# Substitutions in a nanobody against a clostridial helix-turn-helix regulator

The site on this helix-turn-helix transcriptional regulator from Clostridia posed a mixed chemical problem. Aliphatic and aromatic side chains lay beside an arginine, a glutamate and a loop with exposed backbone, so a binder had to cover nonpolar surface while offering partners to the polar groups it shielded from water.

Target sequence: MYFYRIKELRKIRSLTQDEIATYLNISQNTYSNYENDVRKIPLPILIKLSRFYHVNLEYLLGLTDYSEPLPPE

Starting nanobody (VHH) sequence: QVQLQESGGGLVQAGGSLRLSCAASGNISSYFKLGWYRQAPGKEREFVASIIGGDTLAYADSVKGRFTISRDNAKNTVYLQMNSLKPEDTAVYYCAVGVGNRGNPLAVDEYWGQGTQVTVSS

The predicted pose of the binder on its target:
Amino acid sequence: MYFYRIKELRKIRSLTQDEIATYLNISQNTYSNYENDVRKIPLPILIKLSRFYHVNLEYLLGLTDYSEPLPPE
Amino acid sequence: QVQLQESGGGLVQAGGSLRLSCAASGNISSYFKLGWYRQAPGKEREFVASIIGGDTLAYADSVKGRFTISRDNAKNTVYLQMNSLKPEDTAVYYCAVGVGNRGNPLAVDEYWGQGTQVTVSS
């Protein structure tokens, strides 16, 4: 499953792949492979991305257009 | 509209150091990204260093261990400490900031300074 919003969010936040890879504590090359669907993104990486962009996980996955984070608890 | 003014560029010998400053007209503690970029003659602009999402520090591989980005929120100023300078670091250095977009909270608008020349002689 290709998660097109991951590239979309990075671009509208004006981030390079180096910058977001640093946040994720992975190499830029590894991040590029995830973003371009060369390698499947691990769930922990998806969770970190949803937290960084402050969006709910289903929005990040492209399953909804509702972006607001879910309430705590 | 954010206005940015870089300073601290100049001529320095290889192995030397410079500290660049970027004064911002707005409150930098609220900005999503604070960054430095550079452009050498005949080359595309490249990423140097940035502070993103508050406290994440990112560096291009070519400057890791030699350059340090920092900020002083009270002075609304971003810094780039450049140590162990090499002739290949010669470029115009640009300060840029990313500010949250009021109409789309997911988006960031970029603002750029005019640039400051750094020349490293061998």
């Amino acid at each position: 499953m290709y998660f097109y919003r991951i590239k979309e969010l990075r671009k509208i936040r004006s981030l390079t792949q180096d910058e977001i890879a640093t946040y994720l504590n992975i190499s830029q090359n590894t991040y590029s492979n995830y973003e371009n669907d060369v390698r499947k993104i691990p769930l922990p990486i998806l969770i970190k991305l949803s937290r960084f962009y402050h969006v709910n996980l289903e929005y990040l996955l492209g399953l909804t257009d509702y972006s607001e984070p879910l309430p705590p608890e | 509209q954010v206005q940015l003014q870089e300073s601290g560029g100049g001529l320095v010998q290889a192995g030397g150091s410079l500290r660049l400053s970027c004064a911002a007209s707005g409150n930098i503690s609220s900005y999503f990204k604070l960054g430095w970029y550079r452009q050498a003659p005949g080359k595309e602009r490249e990423f140097v260093a940035s502070i993103i999402g508050g406290d994440t520090l990112a560096y291009a591989d070519s400057v890791k261990g030699r350059f340090t980005i920092s900020r002083d929120n009270a002075k609304n100023t971003v810094y780039l400490q450049m140590n162990s300078l090499k002739p290949e670091d010669t470029a115009v250095y640009y300060c840029a900031v990313g500010v949250g977009n009021r109409g789309n909270p997911l988006a960031v608008d970029e603002y750029w300074g005019q640039g400051t020349q750094v020349t490293v002689s061998s």

Residues were numbered sequentially along each chain, not by an antibody scheme. Every effect came from comparing predicted interfaces, so structures and outcomes alike were computed, not measured. Each trial altered the binder and was compared with the parent sequence, meaning the best design up to that point.

## 1. F32M

F32M was predicted to be unfavorable for binding. In CDR1, Phe32 had rested against target Arg13, Leu15 and Phe52, whereas the methionine variant could not be placed reliably on the target. A flexible chain may have supported that arrangement less well than a flat ring. The substitution was dropped.

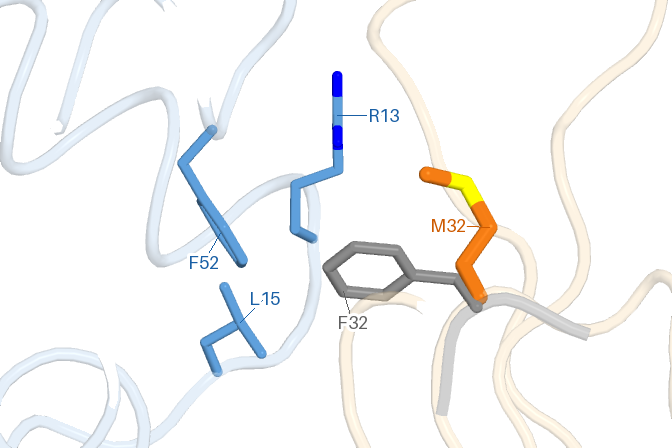
F32M is shown with the old side chain in gray, the new one in orange and target Arg13, Leu15 and Phe52 in blue. Each close-up shows one of several predicted models, with close polar atoms joined by dashes; a bond that most other predictions lack is treated as absent in the text.

## 2. G100F

With G100F, the modelled binder held the target more firmly. Gly100 in CDR3 had made no lasting contact, but the new phenylalanine lay against target Arg13. Aromatic rings pair well with the long chain and flat cationic head of arginine, which plausibly explained the gain. This variant became the parent sequence.

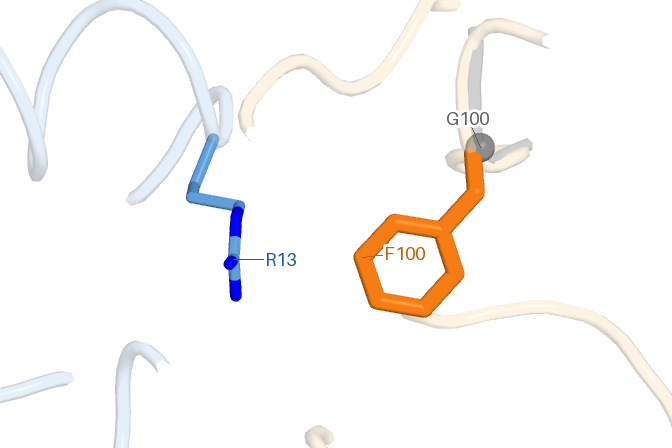
G100F is shown beside target Arg13.

## 3. F32E

F32E yielded a binder predicted to be roughly equivalent to the parent sequence. Glu32 gave up the ring's packing and hydrogen-bonded to target His54 as the binder shifted. Binder Lys33 lost its salt bridge to target Glu19 but reached target Leu15 and the Arg13 backbone. Binder Phe47 and Ile52 left target Asp18 and Leu15, respectively, and binder Asp61 approached the like-charged target Asp18. Gains and losses apparently cancelled, and Phe32 was kept.

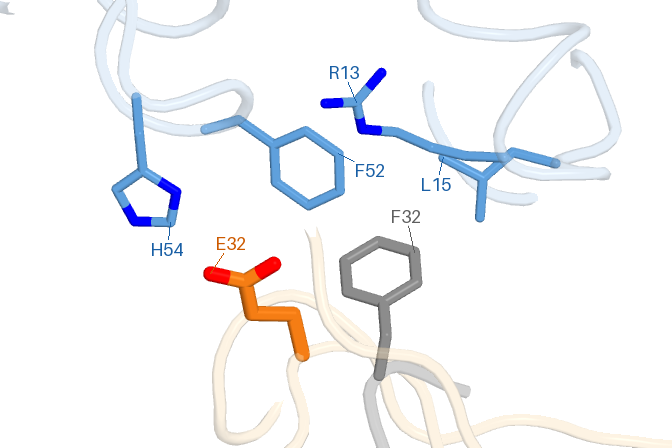
F32E is shown with target Arg13, Leu15, Phe52 and His54.

## 4. I52F and E110D

Set against the parent sequence, I52F with E110D came out better in the prediction. In CDR2, Ile52 had touched target Leu15 and Glu19, and the larger ring kept these contacts while reaching target Tyr23 and Phe52. In CDR3, Glu110 had merely leaned on target Ser14, whereas the shorter aspartate formed a hydrogen bond with it. Either change could have been responsible, and both were carried forward.

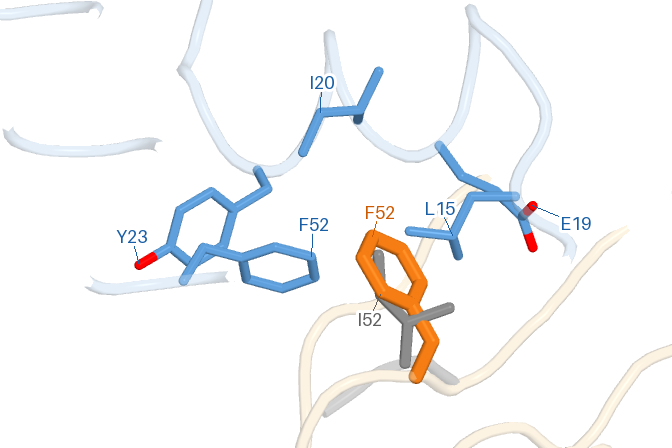
I52F is shown with target Leu15, Glu19, Ile20, Tyr23 and Phe52.

## 5. A58V

Relative to the parent sequence, A58V did not appreciably alter the predicted association. Valine at this CDR2 position met target Glu19 and Thr22, just as alanine had, while binder Phe47 in the framework lost contact with target Thr16. The added methyl groups found no new partner, and Ala58 stayed.

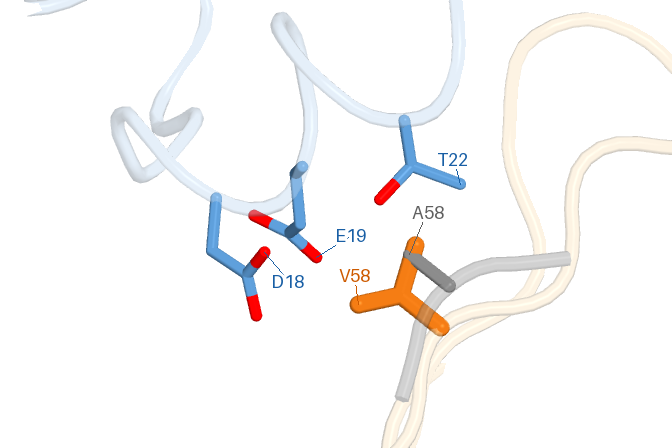
A58V is shown with target Asp18, Glu19 and Thr22.

## 6. F52Y

When the binder was modified by F52Y, its computed affinity fell. Tyrosine still lay against target Leu15, Glu19 and Phe52, but it exchanged packing with target Tyr23 for hydrogen bonds to the backbone of target Glu19 and Tyr23. These bonds may not have repaid the lost packing and the cost of removing a hydroxyl from water. Phenylalanine was retained.

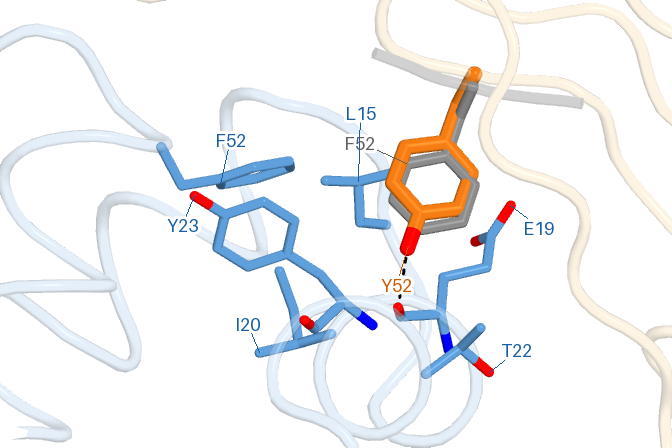
F52Y is shown with target Leu15, Glu19, Ile20, Thr22, Tyr23 and Phe52.

## 7. S50D and D110S

S50D with D110S was predicted to be highly unfavorable for binding. Binder Ser50 in CDR2 and Asp110 had hydrogen-bonded to target Glu19 and Ser14, respectively, and the variant gave no dependable complex. Repulsion between Asp50 and the target glutamate was a plausible cause, although the substitutions were not tested separately. Neither was kept.

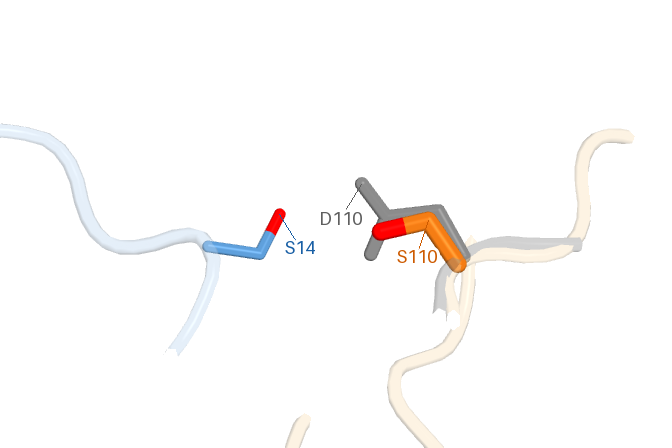
D110S is shown near target Ser14, with the variant laid onto the earlier design's pose.

## 8. F32Y

With F32Y, the modelled binder held the target about as firmly as before. Tyr32 remained against target Arg13 and Leu15 but lost target Phe52, while binder Val108 gained contact with target Ser14. The conserved ring appeared to do much the same work, and the parent sequence was unchanged.

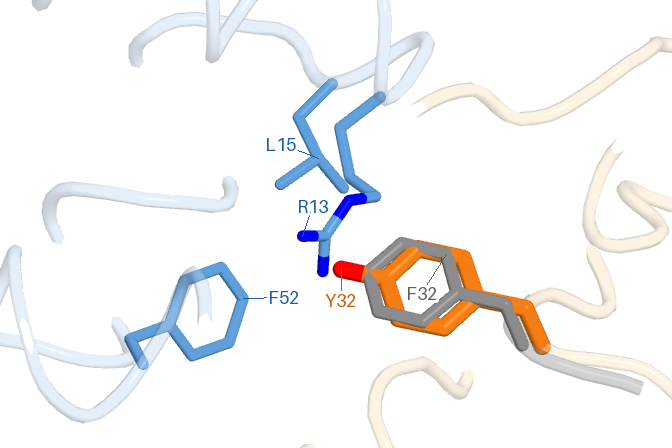
F32Y is shown with target Arg13, Leu15 and Phe52.

## 9. F52L

F52L yielded a binder predicted to be looser. Leucine preserved the contacts with target Leu15 and Glu19 but fell short of target Tyr23 and Phe52. This suggested that nonpolar character alone was insufficient and that reaching the target's aromatic residues mattered. The substitution was not adopted.

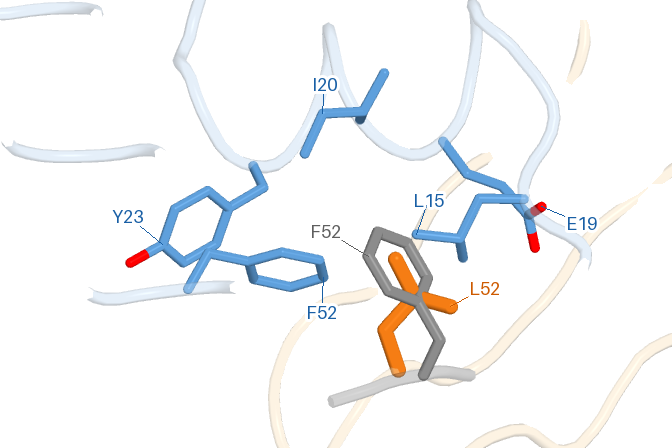
F52L is shown with target Leu15, Glu19, Ile20, Tyr23 and Phe52.

## 10. F52S and A58M

Compared with the parent sequence, F52S with A58M was computed to be far worse, and its position on the target was uncertain. Serine removed the ring that had spanned target Leu15, Glu19, Tyr23 and Phe52, while methionine added bulk where Ala58 had met target Glu19 and Thr22. Loss of the ring probably contributed, but crowding could not be excluded. Both were discarded.

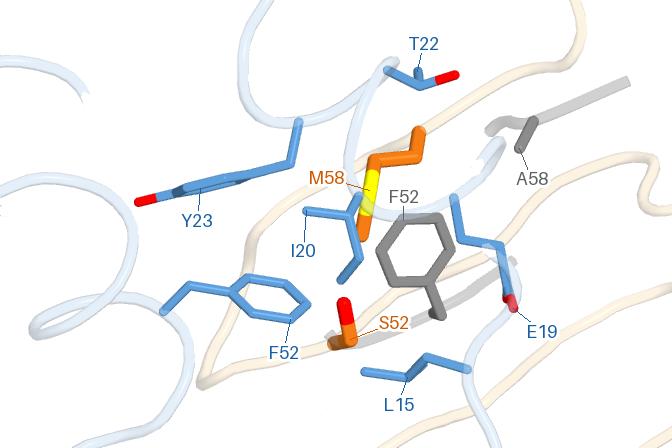
F52S and A58M are shown with target Leu15, Glu19, Ile20, Thr22, Tyr23 and Phe52.

## 11. L106W

Relative to the parent sequence, L106W greatly weakened the predicted association. This CDR3 residue kept its backbone hydrogen bond to target Arg13, but its side chain left target Leu9 and Tyr59 and lay against target Val55 and Ser67. Binder Phe32 and Thr56 also lost target Phe52 and Tyr23, respectively, although binder Val108 gained target Ser14. The indole was probably too large for the leucine's niche and disturbed packing elsewhere. Leu106 stayed.

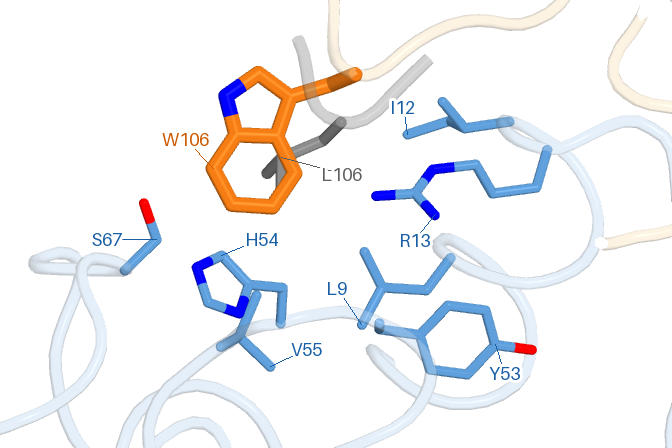
L106W is shown with target residues including Leu9, Arg13, Val55, Tyr59 and Ser67.

## 12. D110G

On introduction of D110G, the expected affinity fell. The hydrogen bond from Asp110 to target Ser14 disappeared, and glycine made no persistent contact. Binder Lys33 gained packing with target Glu19, and the backbone of binder Val108 bonded to target Ser14, but these apparently did not offset the lost side chain or the added flexibility. Asp110 was retained.

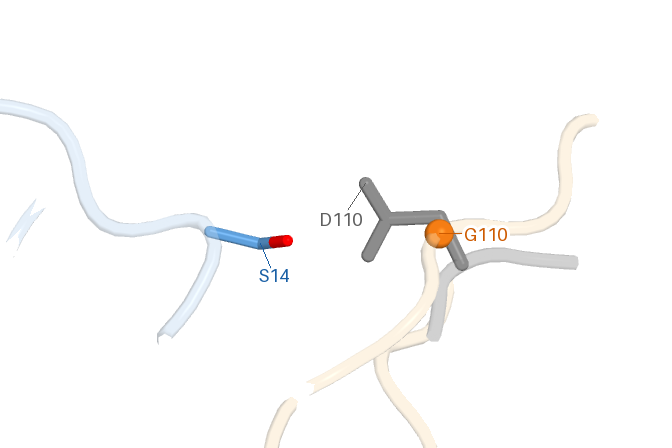
D110G is shown beside target Ser14.

## 13. F52R and V108P

F52R with V108P was predicted to be strongly unfavorable for binding, and no trustworthy arrangement emerged. Arginine put a charge where the binder's ring had covered largely nonpolar surface. Val108 in CDR3 had touched target Arg13 and formed a main-chain hydrogen bond with target Ile12, a pairing that proline, rigid and lacking an amide hydrogen, could disrupt. Their effects could not be separated, and neither was kept.

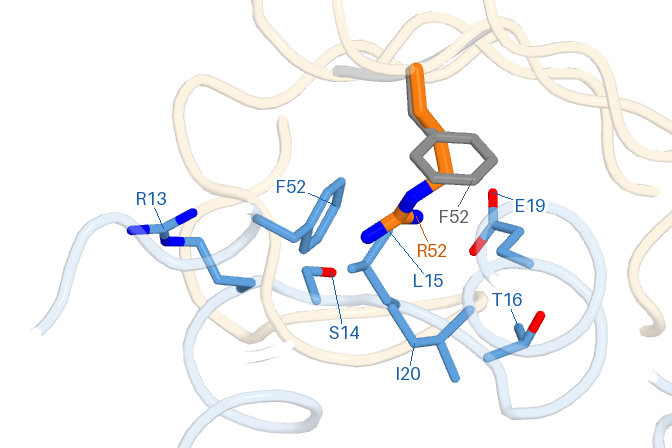
F52R is shown near target residues including Leu15, Glu19 and Phe52, with the variant laid onto the earlier design's pose.

## 14. G98A

G98A yielded a binder predicted to be tighter. Neither glycine nor alanine at this CDR3 position touched the target consistently, so the contacts did not explain the result. Alanine may have restricted the loop to a more suitable shape. The substitution entered the parent sequence.

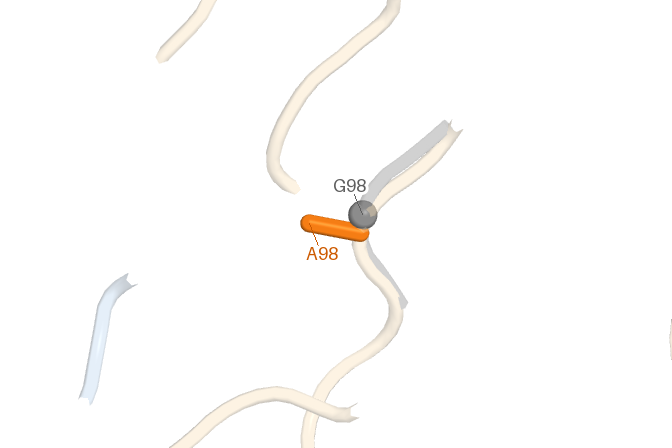
G98A is shown with no target residue close enough to be drawn.

## 15. V108G

With V108G, the binder was predicted to hold the target far less firmly. Val108 had rested on target Arg13 while pairing with the backbone of target Ile12, and the glycine variant could not be positioned with confidence. Glycine can in principle form the same backbone bond, so lost packing or a slacker loop was the likelier cause. Valine was kept.

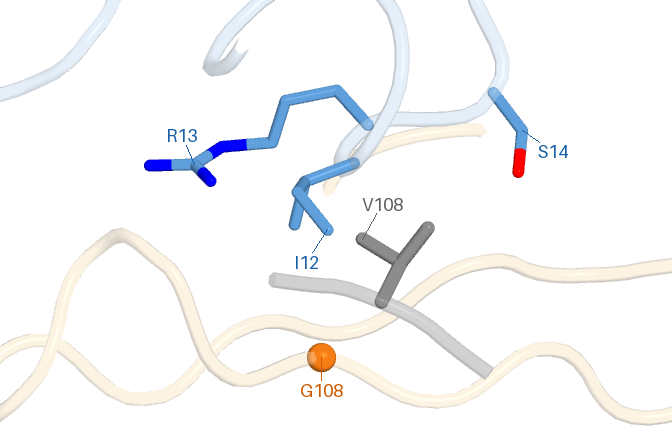
V108G is shown with target Ile12, Arg13 and Ser14.

## 16. F52L and V108T

Against the parent sequence, F52L with V108T fared far worse in the prediction. Leu52 again missed target Tyr23 and Phe52. Thr108 kept the valine's contacts and added hydrogen bonds to target Ser14 and the backbone of target Ile12 and Arg13. Binder Phe47 gained target Asp18, and binder Leu106 exchanged target Val55 for Ser67.

The extra hydrogen bonds did not rescue the design. F52L alone had cost less, hinting that a polar group at binder position 108 added a penalty, although that trial used an earlier parent sequence. Both substitutions were dropped.

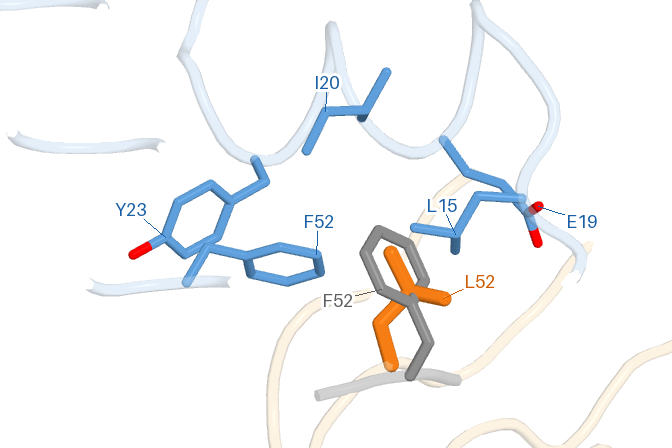
F52L is shown among target Leu15, Glu19, Ile20, Tyr23 and Phe52.

## 17. L57T

Relative to the parent sequence, L57T left the modelled association essentially unaltered. Both leucine and threonine at this CDR2 position only grazed target Thr22, which probably explained why size and polarity mattered little. Leu57 remained.

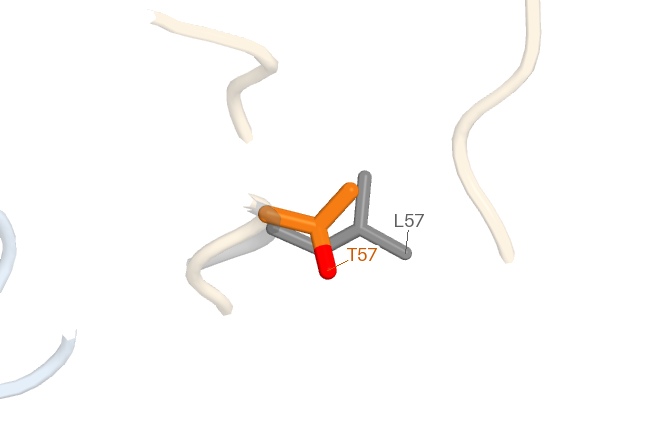
L57T is shown with no target residue near enough to be drawn.

## 18. S50N and L106I

When the binder received S50N and L106I, its computed affinity fell sharply, and no reliable complex was obtained. Ser50 had hydrogen-bonded to target Glu19, while Leu106 had nestled among target Leu9, Val55 and Tyr59 and bonded through its backbone to target Arg13. The larger asparagine, the β-branched isoleucine or both may have fitted poorly. Neither was adopted.

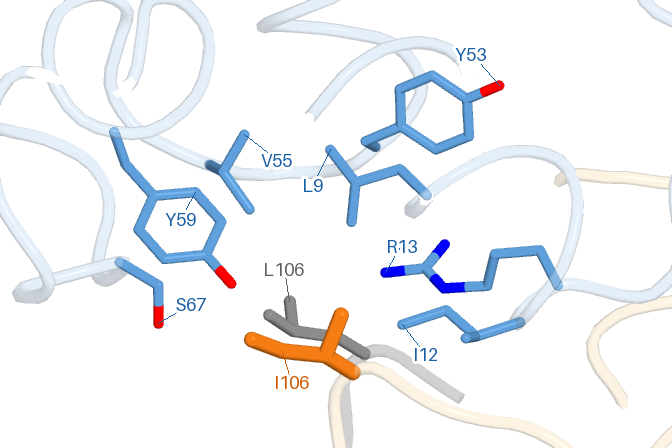
L106I is shown with target residues including Leu9, Arg13, Val55 and Tyr59.

## The final design and the target's preferences

The best design carried I52F, G98A, G100F and E110D. It was predicted to bind far better than the starting nanobody, and its interface was modelled with confidence.

Final sequence: QVQLQESGGGLVQAGGSLRLSCAASGNISSYFKLGWYRQAPGKEREFVASIFGGDTLAYADSVKGRFTISRDNAKNTVYLQMNSLKPEDTAVYYCAVAVFNRGNPLAVDDYWGQGTQVTVSS

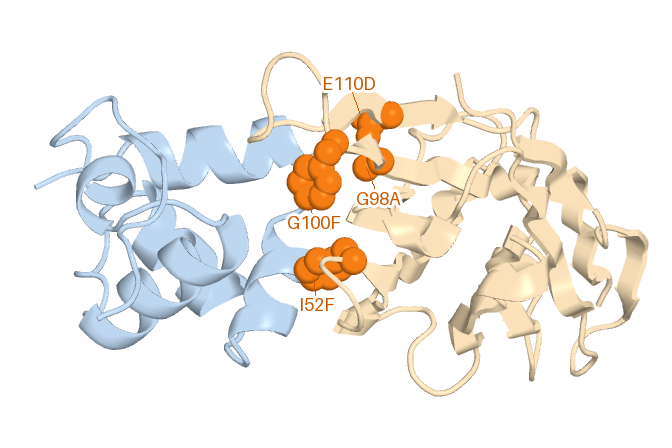
The whole final complex is shown with the target in pale blue, the binder in pale orange and the side chains that differ from the start as orange spheres.

The predictions favored nonpolar side chains of particular shapes. Binder position 52 did best with phenylalanine, which spanned target Leu15, Glu19, Tyr23 and Phe52. In CDR3, they favored phenylalanine at 100 against target Arg13, leucine at 106 among target Leu9, Val55 and Tyr59, and valine at 108, paired with the backbone of target Ile12. Alanine was preferred to glycine at 98 despite making no steady contact. An aromatic ring suited binder position 32, although glutamate did about as well in a shifted pose.

Around this packing, the favored design met target Glu19 with binder Lys33 and Ser50, and target Ser14 with binder Asp110. Binder positions 57 and 58 tolerated threonine and valine, respectively. The predictions argued against methionine at 32, leucine or tyrosine at 52, tryptophan at 106 and glycine at 108 or 110. They also disfavored replacing binder Ser50, though only paired substitutions tested this. Added hydrogen bonds brought no predicted gain when they came at the expense of well-fitted packing.